# Substitutions in a minibinder against bacterial tRNA-specific adenosine deaminase

The target was a bacterial tRNA-specific adenosine deaminase.

Target sequence: MIPSTPDADAERFMAVALEEARQAAQRGEVPVGAVIVRHGEIIARAGNRKEEHRDPTAHAEVLAIREAAAACANWRLEDVELYVTLEPCVMCCGAIIAARIPRVYYACSDEKYGGISLFAMTADQRLNHQVDARRGLLEQRCRQLLEAFFSTRRAEHHPLPYIHTGP

Starting binder sequence: GERERRRRIRRQLNEFLTIMEKLEIITLERMSQNEEGSEEYERLREIYREIVQNISLAEPLLMEIADNAEEIIERIIRAIRRVIRRLFQ

A model of the two together, with the target as the first chain:
Amino acid sequence: MIPSTPDADAERFMAVALEEARQAAQRGEVPVGAVIVRHGEIIARAGNRKEEHRDPTAHAEVLAIREAAAACANWRLEDVELYVTLEPCVMCCGAIIAARIPRVYYACSDEKYGGISLFAMTADQRLNHQVDARRGLLEQRCRQLLEAFFSTRRAEHHPLPYIHTGP
Amino acid sequence: GERERRRRIRRQLNEFLTIMEKLEIITLERMSQNEEGSEEYERLREIYREIVQNISLAEPLLMEIADNAEEIIERIIRAIRRVIRRLFQ
């Protein structure tokens, strides 16, 4: 059932999410990328497009979820994994829960805006679905991209995600 | 002028970073097909480190073009050729 090592497969999917994140940075967007995997295949991928779409909800996760739901012809994404370069915010945690996604990998924590850091949303038993959320996959690569992006934009008064730099 | 130089360099950096990211994904895929600790796995892991190191060199330039950007682009082109040779030959 598992023809390869789990770490290298998961790293490959996060590397594709990183490709989306870098392309988002090129567009002047916050560099967040997401991929959704079903049965070992990427079925959706997106980067942040809030500025381009003039849409405050056009986060990488939401766009990837919409694409995956269309690809599956189903709003229930119960057999997928989501890979995202930065911890999902409160809104995106809600979207992940609404889509019934069972597992999310994220690279970097977001202590200021992340729904997991702030509210433990993926594990809250009061909600009608819980998510196995795993942190740290390709964390250093993702942190490097975020730091490069925000180091050039400090004087422009753009909101900055809080990046937890510790273990 | 300088505006045209920055646009050309940014396009080149984007093209070469895209190639390096594709090579990163190929390398990780091949690593997943080999047992951790095997000779082939360790060879691929070394190639992977070279890819990441060159991405690390280039990514800051995409955000802010430096005076030495052309020199760095030439280094990246050579790294791409070397990685391709090591992966496919």

All structures and binding effects described here were computed, not measured.

## M31R + E59I

The M31R + E59I mutant ranked lower than the starting design, which remained the baseline. In binder helix 1, Met31 had made no stable target contact, whereas Glu59 in helix 2 had formed a salt bridge with target Arg141 and rested against Leu145. The mutant could not be placed reliably on the target, and neither substitution could be blamed alone.

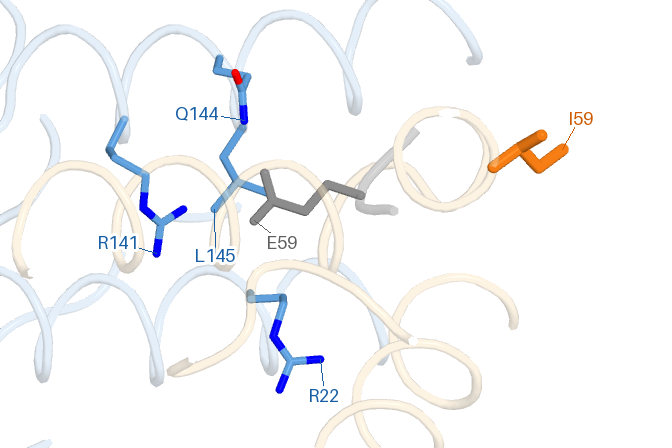
E59I overlaid on the baseline pose, with the old side chain in gray, the new one in orange, and target Arg22, Arg141, Gln144 and Leu145 in blue. The close-ups each come from a single predicted structure, whose polar contacts are dashed; the text goes by what most predictions agree on, which may be fewer bonds.

## E36K + Y48R

With E36K + Y48R, predicted affinity rose, and both substitutions were kept. Binder loop residue 36, previously unengaged, formed a salt bridge with target Asp7. In helix 2, Tyr48 had only grazed target Leu138, but Arg48 paired with target Glu11, despite lying near the like-charged Arg141.

Elsewhere, binder Thr18 lost its hydrogen bond to target Arg22, and binder Val52 and Glu59 disengaged from target Arg141. Matching positive side chains to the target's acidic patch probably outweighed these losses, although the two substitutions were not tested separately.

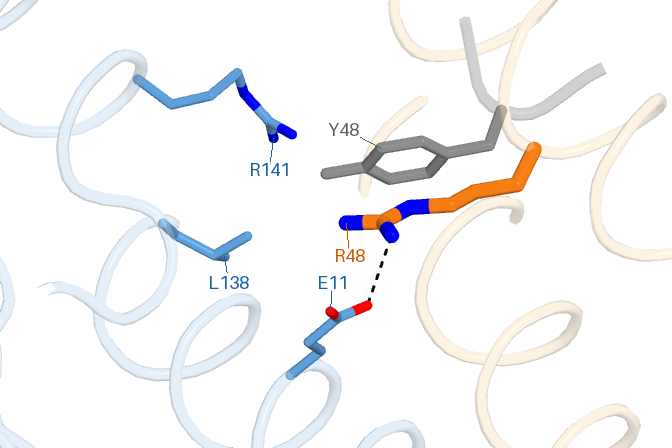
Y48R with target Glu11, Leu138 and Arg141.

## T18R + I25V + S32K

The helix 1 mutant T18R + I25V + S32K ranked far lower and was discarded. In the baseline, binder Ile25 lay against target Arg12, Ala15 and Val16, binder Ser32 hydrogen-bonded to target Asp9, and binder Thr18 had no lasting partner. No reliable binding mode emerged for the mutant. Reduced nonpolar packing and loss of the serine hydroxyl were both plausible causes.

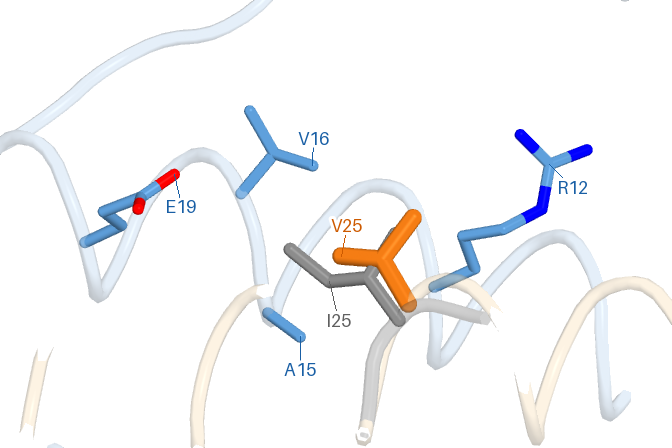
I25V overlaid on the baseline pose, beside target Arg12, Ala15, Val16 and Glu19.

## E59L

E59L was predicted to strengthen binding and entered the baseline. Binder Glu59, which by then formed a salt bridge with target Arg22, gave way to a leucine nestled against target Arg22, Gln144 and Leu145. Hydrogen bonds also appeared from binder Asn14 and Thr18 to target Arg22, and from binder Ser56 to target Gln144.

Leucine's shape and nonpolar surface apparently suited this site better than a charge. The earlier isoleucine was also nonpolar, but it branches closer to the backbone and had been accompanied by M31R.

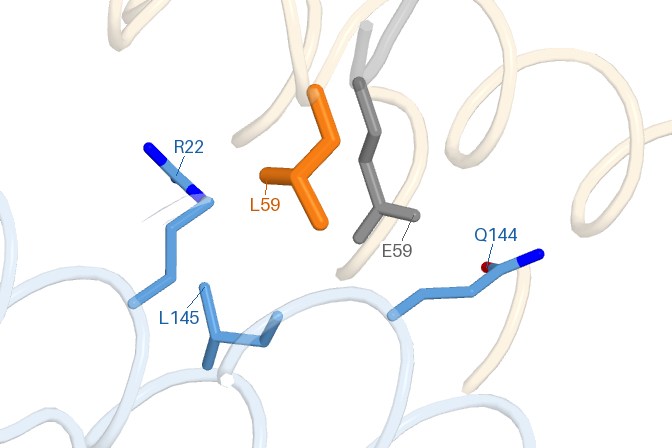
E59L among target Arg22, Gln144 and Leu145.

## L62M

L62M gave a predicted gain and was carried forward. In binder helix 2, Leu62 had touched target Arg22 and Gln26, while Met62 touched only Arg22. The flexible, unbranched methionine may have fitted more easily, but the contacts alone did not explain the gain.

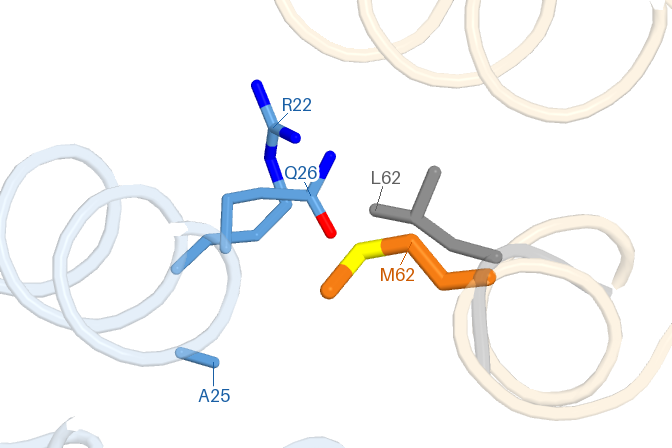
L62M near target Arg22, Ala25 and Gln26.

## Q12E

Q12E left predicted affinity essentially unchanged and was not adopted. Neither glutamine nor glutamate at this helix 1 position engaged the target, consistent with the added charge mattering little. Binder Ile25 lost contact with target Ala15 at no evident cost.

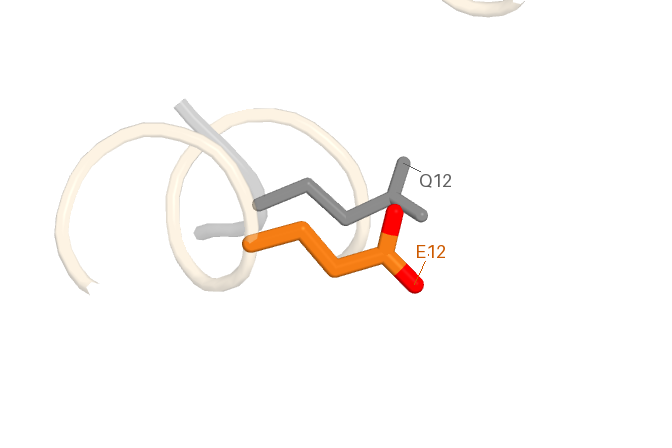
Q12E, with no target residue near enough to be shown.

## E24V + I25V

For E24V + I25V, the predicted loss was large, and the baseline stood. In binder helix 1, Glu24 had formed a salt bridge with target Arg141, and Ile25 had covered target Arg12, Ala15 and Val16. The mutant's placement was uncertain, but valine could supply neither glutamate's charge nor isoleucine's reach. Both mutants containing I25V had fared very poorly, which cast suspicion on that substitution without isolating it.

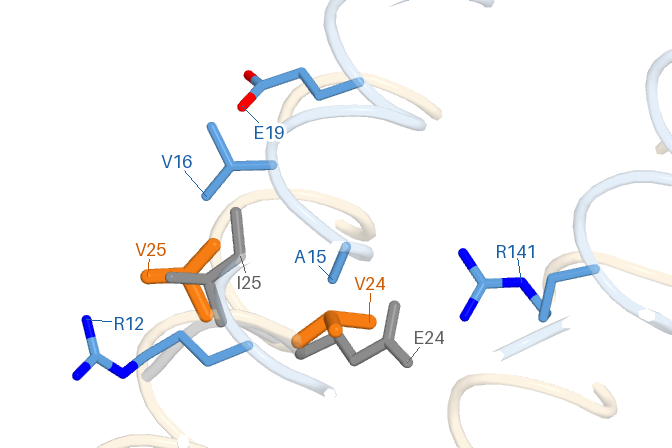
E24V + I25V overlaid on the baseline pose, with target Arg12, Ala15, Val16, Glu19 and Arg141.

## K22Y

The K22Y mutant was expected to be a weaker binder and was set aside. Lys22 in binder helix 1 had paired with target Glu19, whereas the uncharged tyrosine found no steady partner. Binder Met63 also lost its packing against target Phe149. Removal of the salt bridge was the simplest explanation.

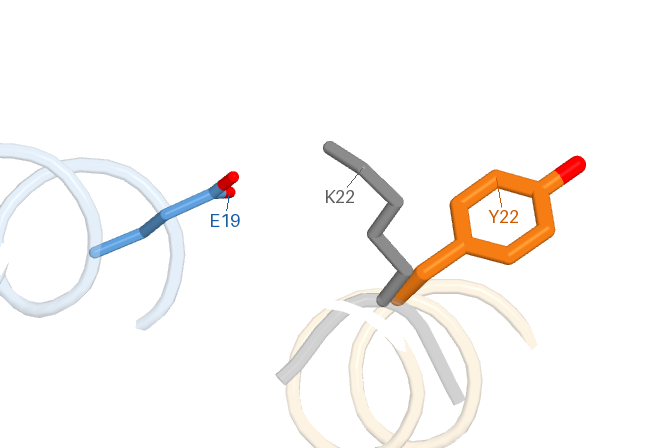
K22Y opposite target Glu19.

## E21K

With E21K, predicted affinity fell sharply, so the substitution was rejected. Glu21 in binder helix 1 had lain against target Glu19 and Arg22, forming a salt bridge with the arginine. The mutant had no dependable bound arrangement. Lysine might have complemented target Glu19, but turning attraction to target Arg22 into repulsion probably mattered more.

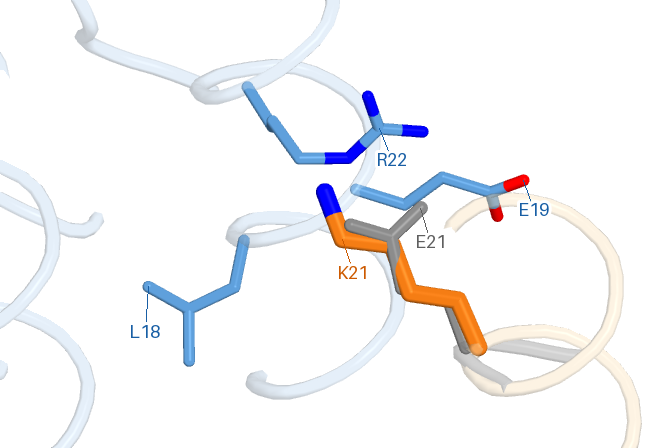
E21K overlaid on the baseline pose, near target Leu18, Glu19 and Arg22.

## E21D

E21D ranked lower, and the baseline kept its glutamate. Binder Asp21 preserved the salt bridge to target Arg22 and still touched target Glu19, without the close approach of negative charges. However, it no longer packed against the arginine, suggesting that side-chain length counted here as well as charge.

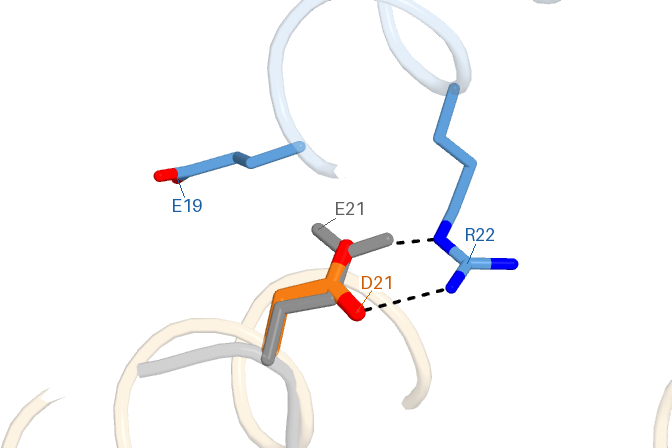
E21D with target Glu19 and Arg22.

## S32H

S32H was predicted to weaken binding and was dropped. Near the end of binder helix 1, Ser32 had hydrogen-bonded to target Asp9. Histidine instead leaned against target Pro6 and Asp9, and binder Met63 lost contact with target Phe149. The bulkier ring's packing apparently did not compensate for the hydrogen bond.

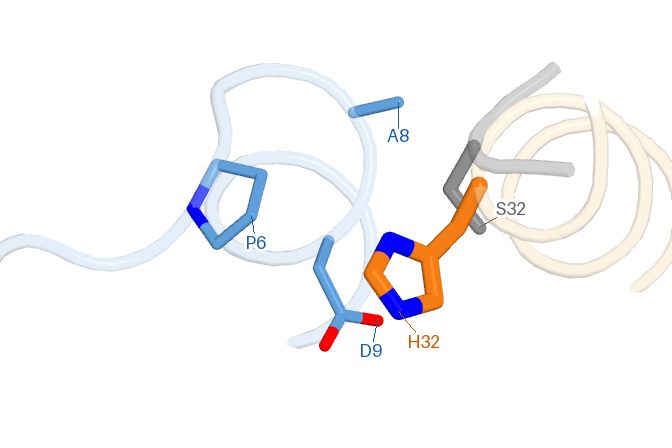
S32H beside target Pro6, Ala8 and Asp9.

## L17K + R48Y + P60I

L17K + R48Y + P60I produced a large predicted loss and was not retained. In the baseline, binder Leu17 in helix 1 rested on target Arg22. In helix 2, Arg48 paired with target Glu11, and Pro60 brushed target Ala148.

The mutant adopted a different pose, in which Lys17 and Ile60 had no stable partners and Tyr48 lay against target Ala25 and Gln26. Losing both the leucine packing and the salt bridge may have undermined the original arrangement.

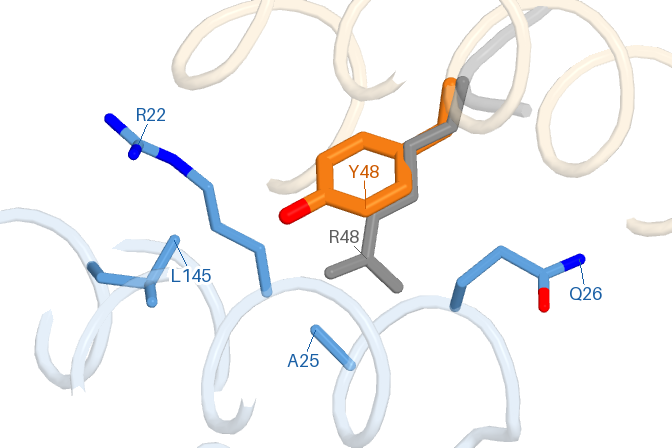
R48Y with target Arg22, Ala25, Gln26 and Leu145, the baseline binder overlaid on the mutant pose.

## E21D + R48L + L59Y

The E21D + R48L + L59Y mutant ranked lower, leaving the baseline unchanged. Binder Asp21 kept glutamate's contacts, but Leu48 lost the salt bridge to target Glu11. Binder Tyr59 packed against target Arg22, Gln144 and Leu145 and hydrogen-bonded to target Arg141, while binder Ser32 and Asn34 gained backbone hydrogen bonds with target Thr5. Since E21D had been unfavorable alone and a charge pair was also lost, the tyrosine's own effect remained unresolved.

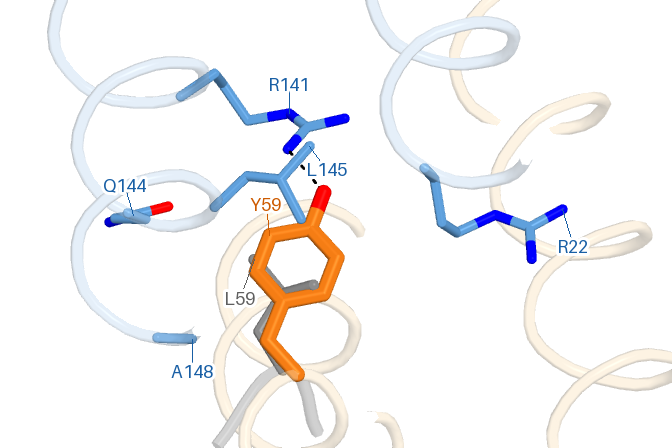
L59Y among target Arg22, Arg141, Gln144, Leu145 and Ala148.

## E29K

The E29K mutant was expected to be a stronger binder and became the baseline. Both Glu29 and Lys29 in binder helix 1 lay against target Arg12, and lysine brought a like charge close to it. That would ordinarily be unfavorable, so the contacts did not account for the improvement.

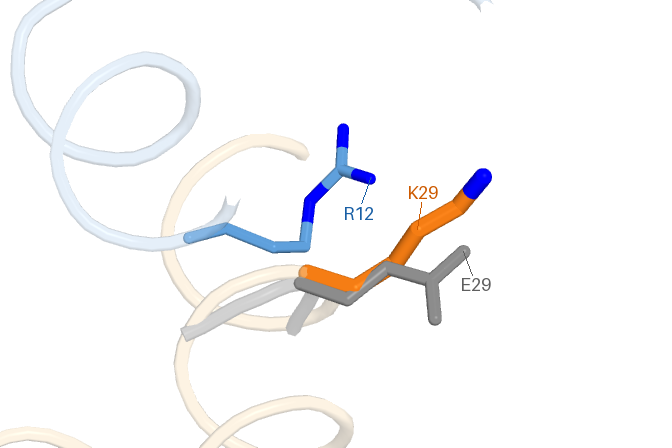
E29K next to target Arg12.

## K22E + S56P + L59K

With K22E + S56P + L59K, predicted affinity fell steeply, and none of the substitutions was kept. Binder Glu22 faced target Glu19 with a like charge in place of a salt bridge. In helix 2, Pro56 lost serine's hydrogen bonding to target Gln144, and Lys59 only skimmed target Gln144 and Glu147, giving up leucine's packing.

Binder Met62 also separated from target Arg22 and Gln26, and binder Met63 from target Phe149. Charge repulsion, lost packing and proline's tendency to disrupt helices could all have contributed.

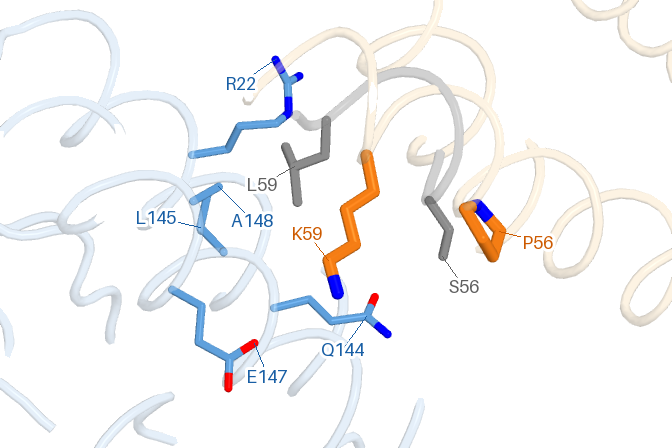
S56P + L59K with target Arg22, Gln144, Leu145, Glu147 and Ala148.

## E35P + P60Q + I77R

E35P + P60Q + I77R ranked higher and was adopted. Binder positions 35, in a loop, and 77, in helix 3, had no stable target contact before or after. In helix 2, Pro60 had lightly touched target Gln144 and Ala148, while Gln60 grazed only Gln144.

Elsewhere, binder Asn14 gained a backbone hydrogen bond with target Arg22, and binder Ile55 met target Arg141. Binder Met62 moved from target Arg22 and Gln26 to Ala148, and binder Leu59 also left Arg22. Removing a helical proline and adding one to a loop may have stabilized the binder, but no single substitution could be credited.

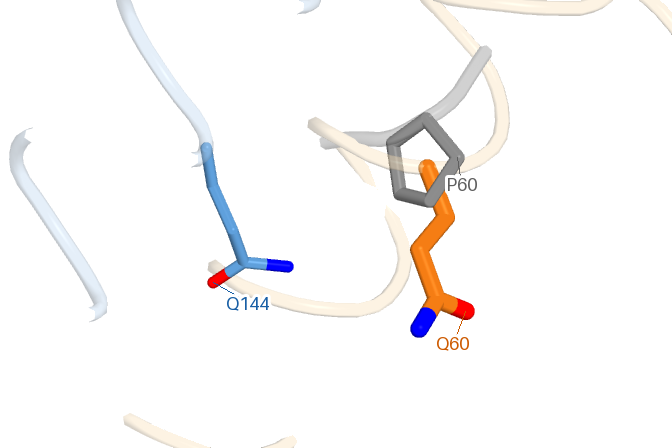
P60Q near target Gln144, the baseline binder overlaid on the mutant pose.

## E29K + E35P + E36K + Y48R + E59L + P60Q + L62M + I77R

The best design overall combined these substitutions. It ranked far higher than the starting design, and its interface was predicted with confidence.

Final binder sequence: GERERRRRIRRQLNEFLTIMEKLEIITLKRMSQNPKGSEEYERLREIRREIVQNISLALQLMMEIADNAEEIIERIRRAIRRVIRRLFQ

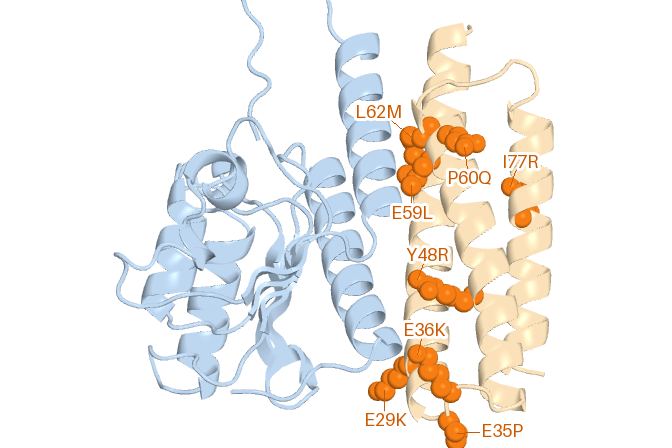
The final complex, with the target in pale blue, the binder in pale orange and side chains that differ from the start as orange spheres.

## What the predictions favored

Along binder helix 1, the predictions favored glutamate at 21 for target Arg22, lysine at 22 for target Glu19, and a small hydrogen-bonding serine at 32 for target Asp9. Single substitutions supported each of these, as well as an unexplained preference for Lys29. Evidence from combined substitutions pointed, less directly, to nonpolar Leu17 against target Arg22, Ile25 against target Arg12, Ala15 and Val16, and acidic Glu24 opposite target Arg141.

Beyond that helix, the favored binder carried positive side chains at 36 and 48, facing target Asp7 and Glu11. Binder Leu59 and Met62 supplied nonpolar packing near target Gln144 and Ala148, beside a hydrogen bond from binder Ser56.

The changes to avoid in the binder were reversing the charge or shortening the side chain at 21, removing the positive charge at 22, and placing histidine at 32. Valine at 25, proline at 56, lysine at 59 and removal of Arg48 also warranted caution, although each was tested only alongside other substitutions.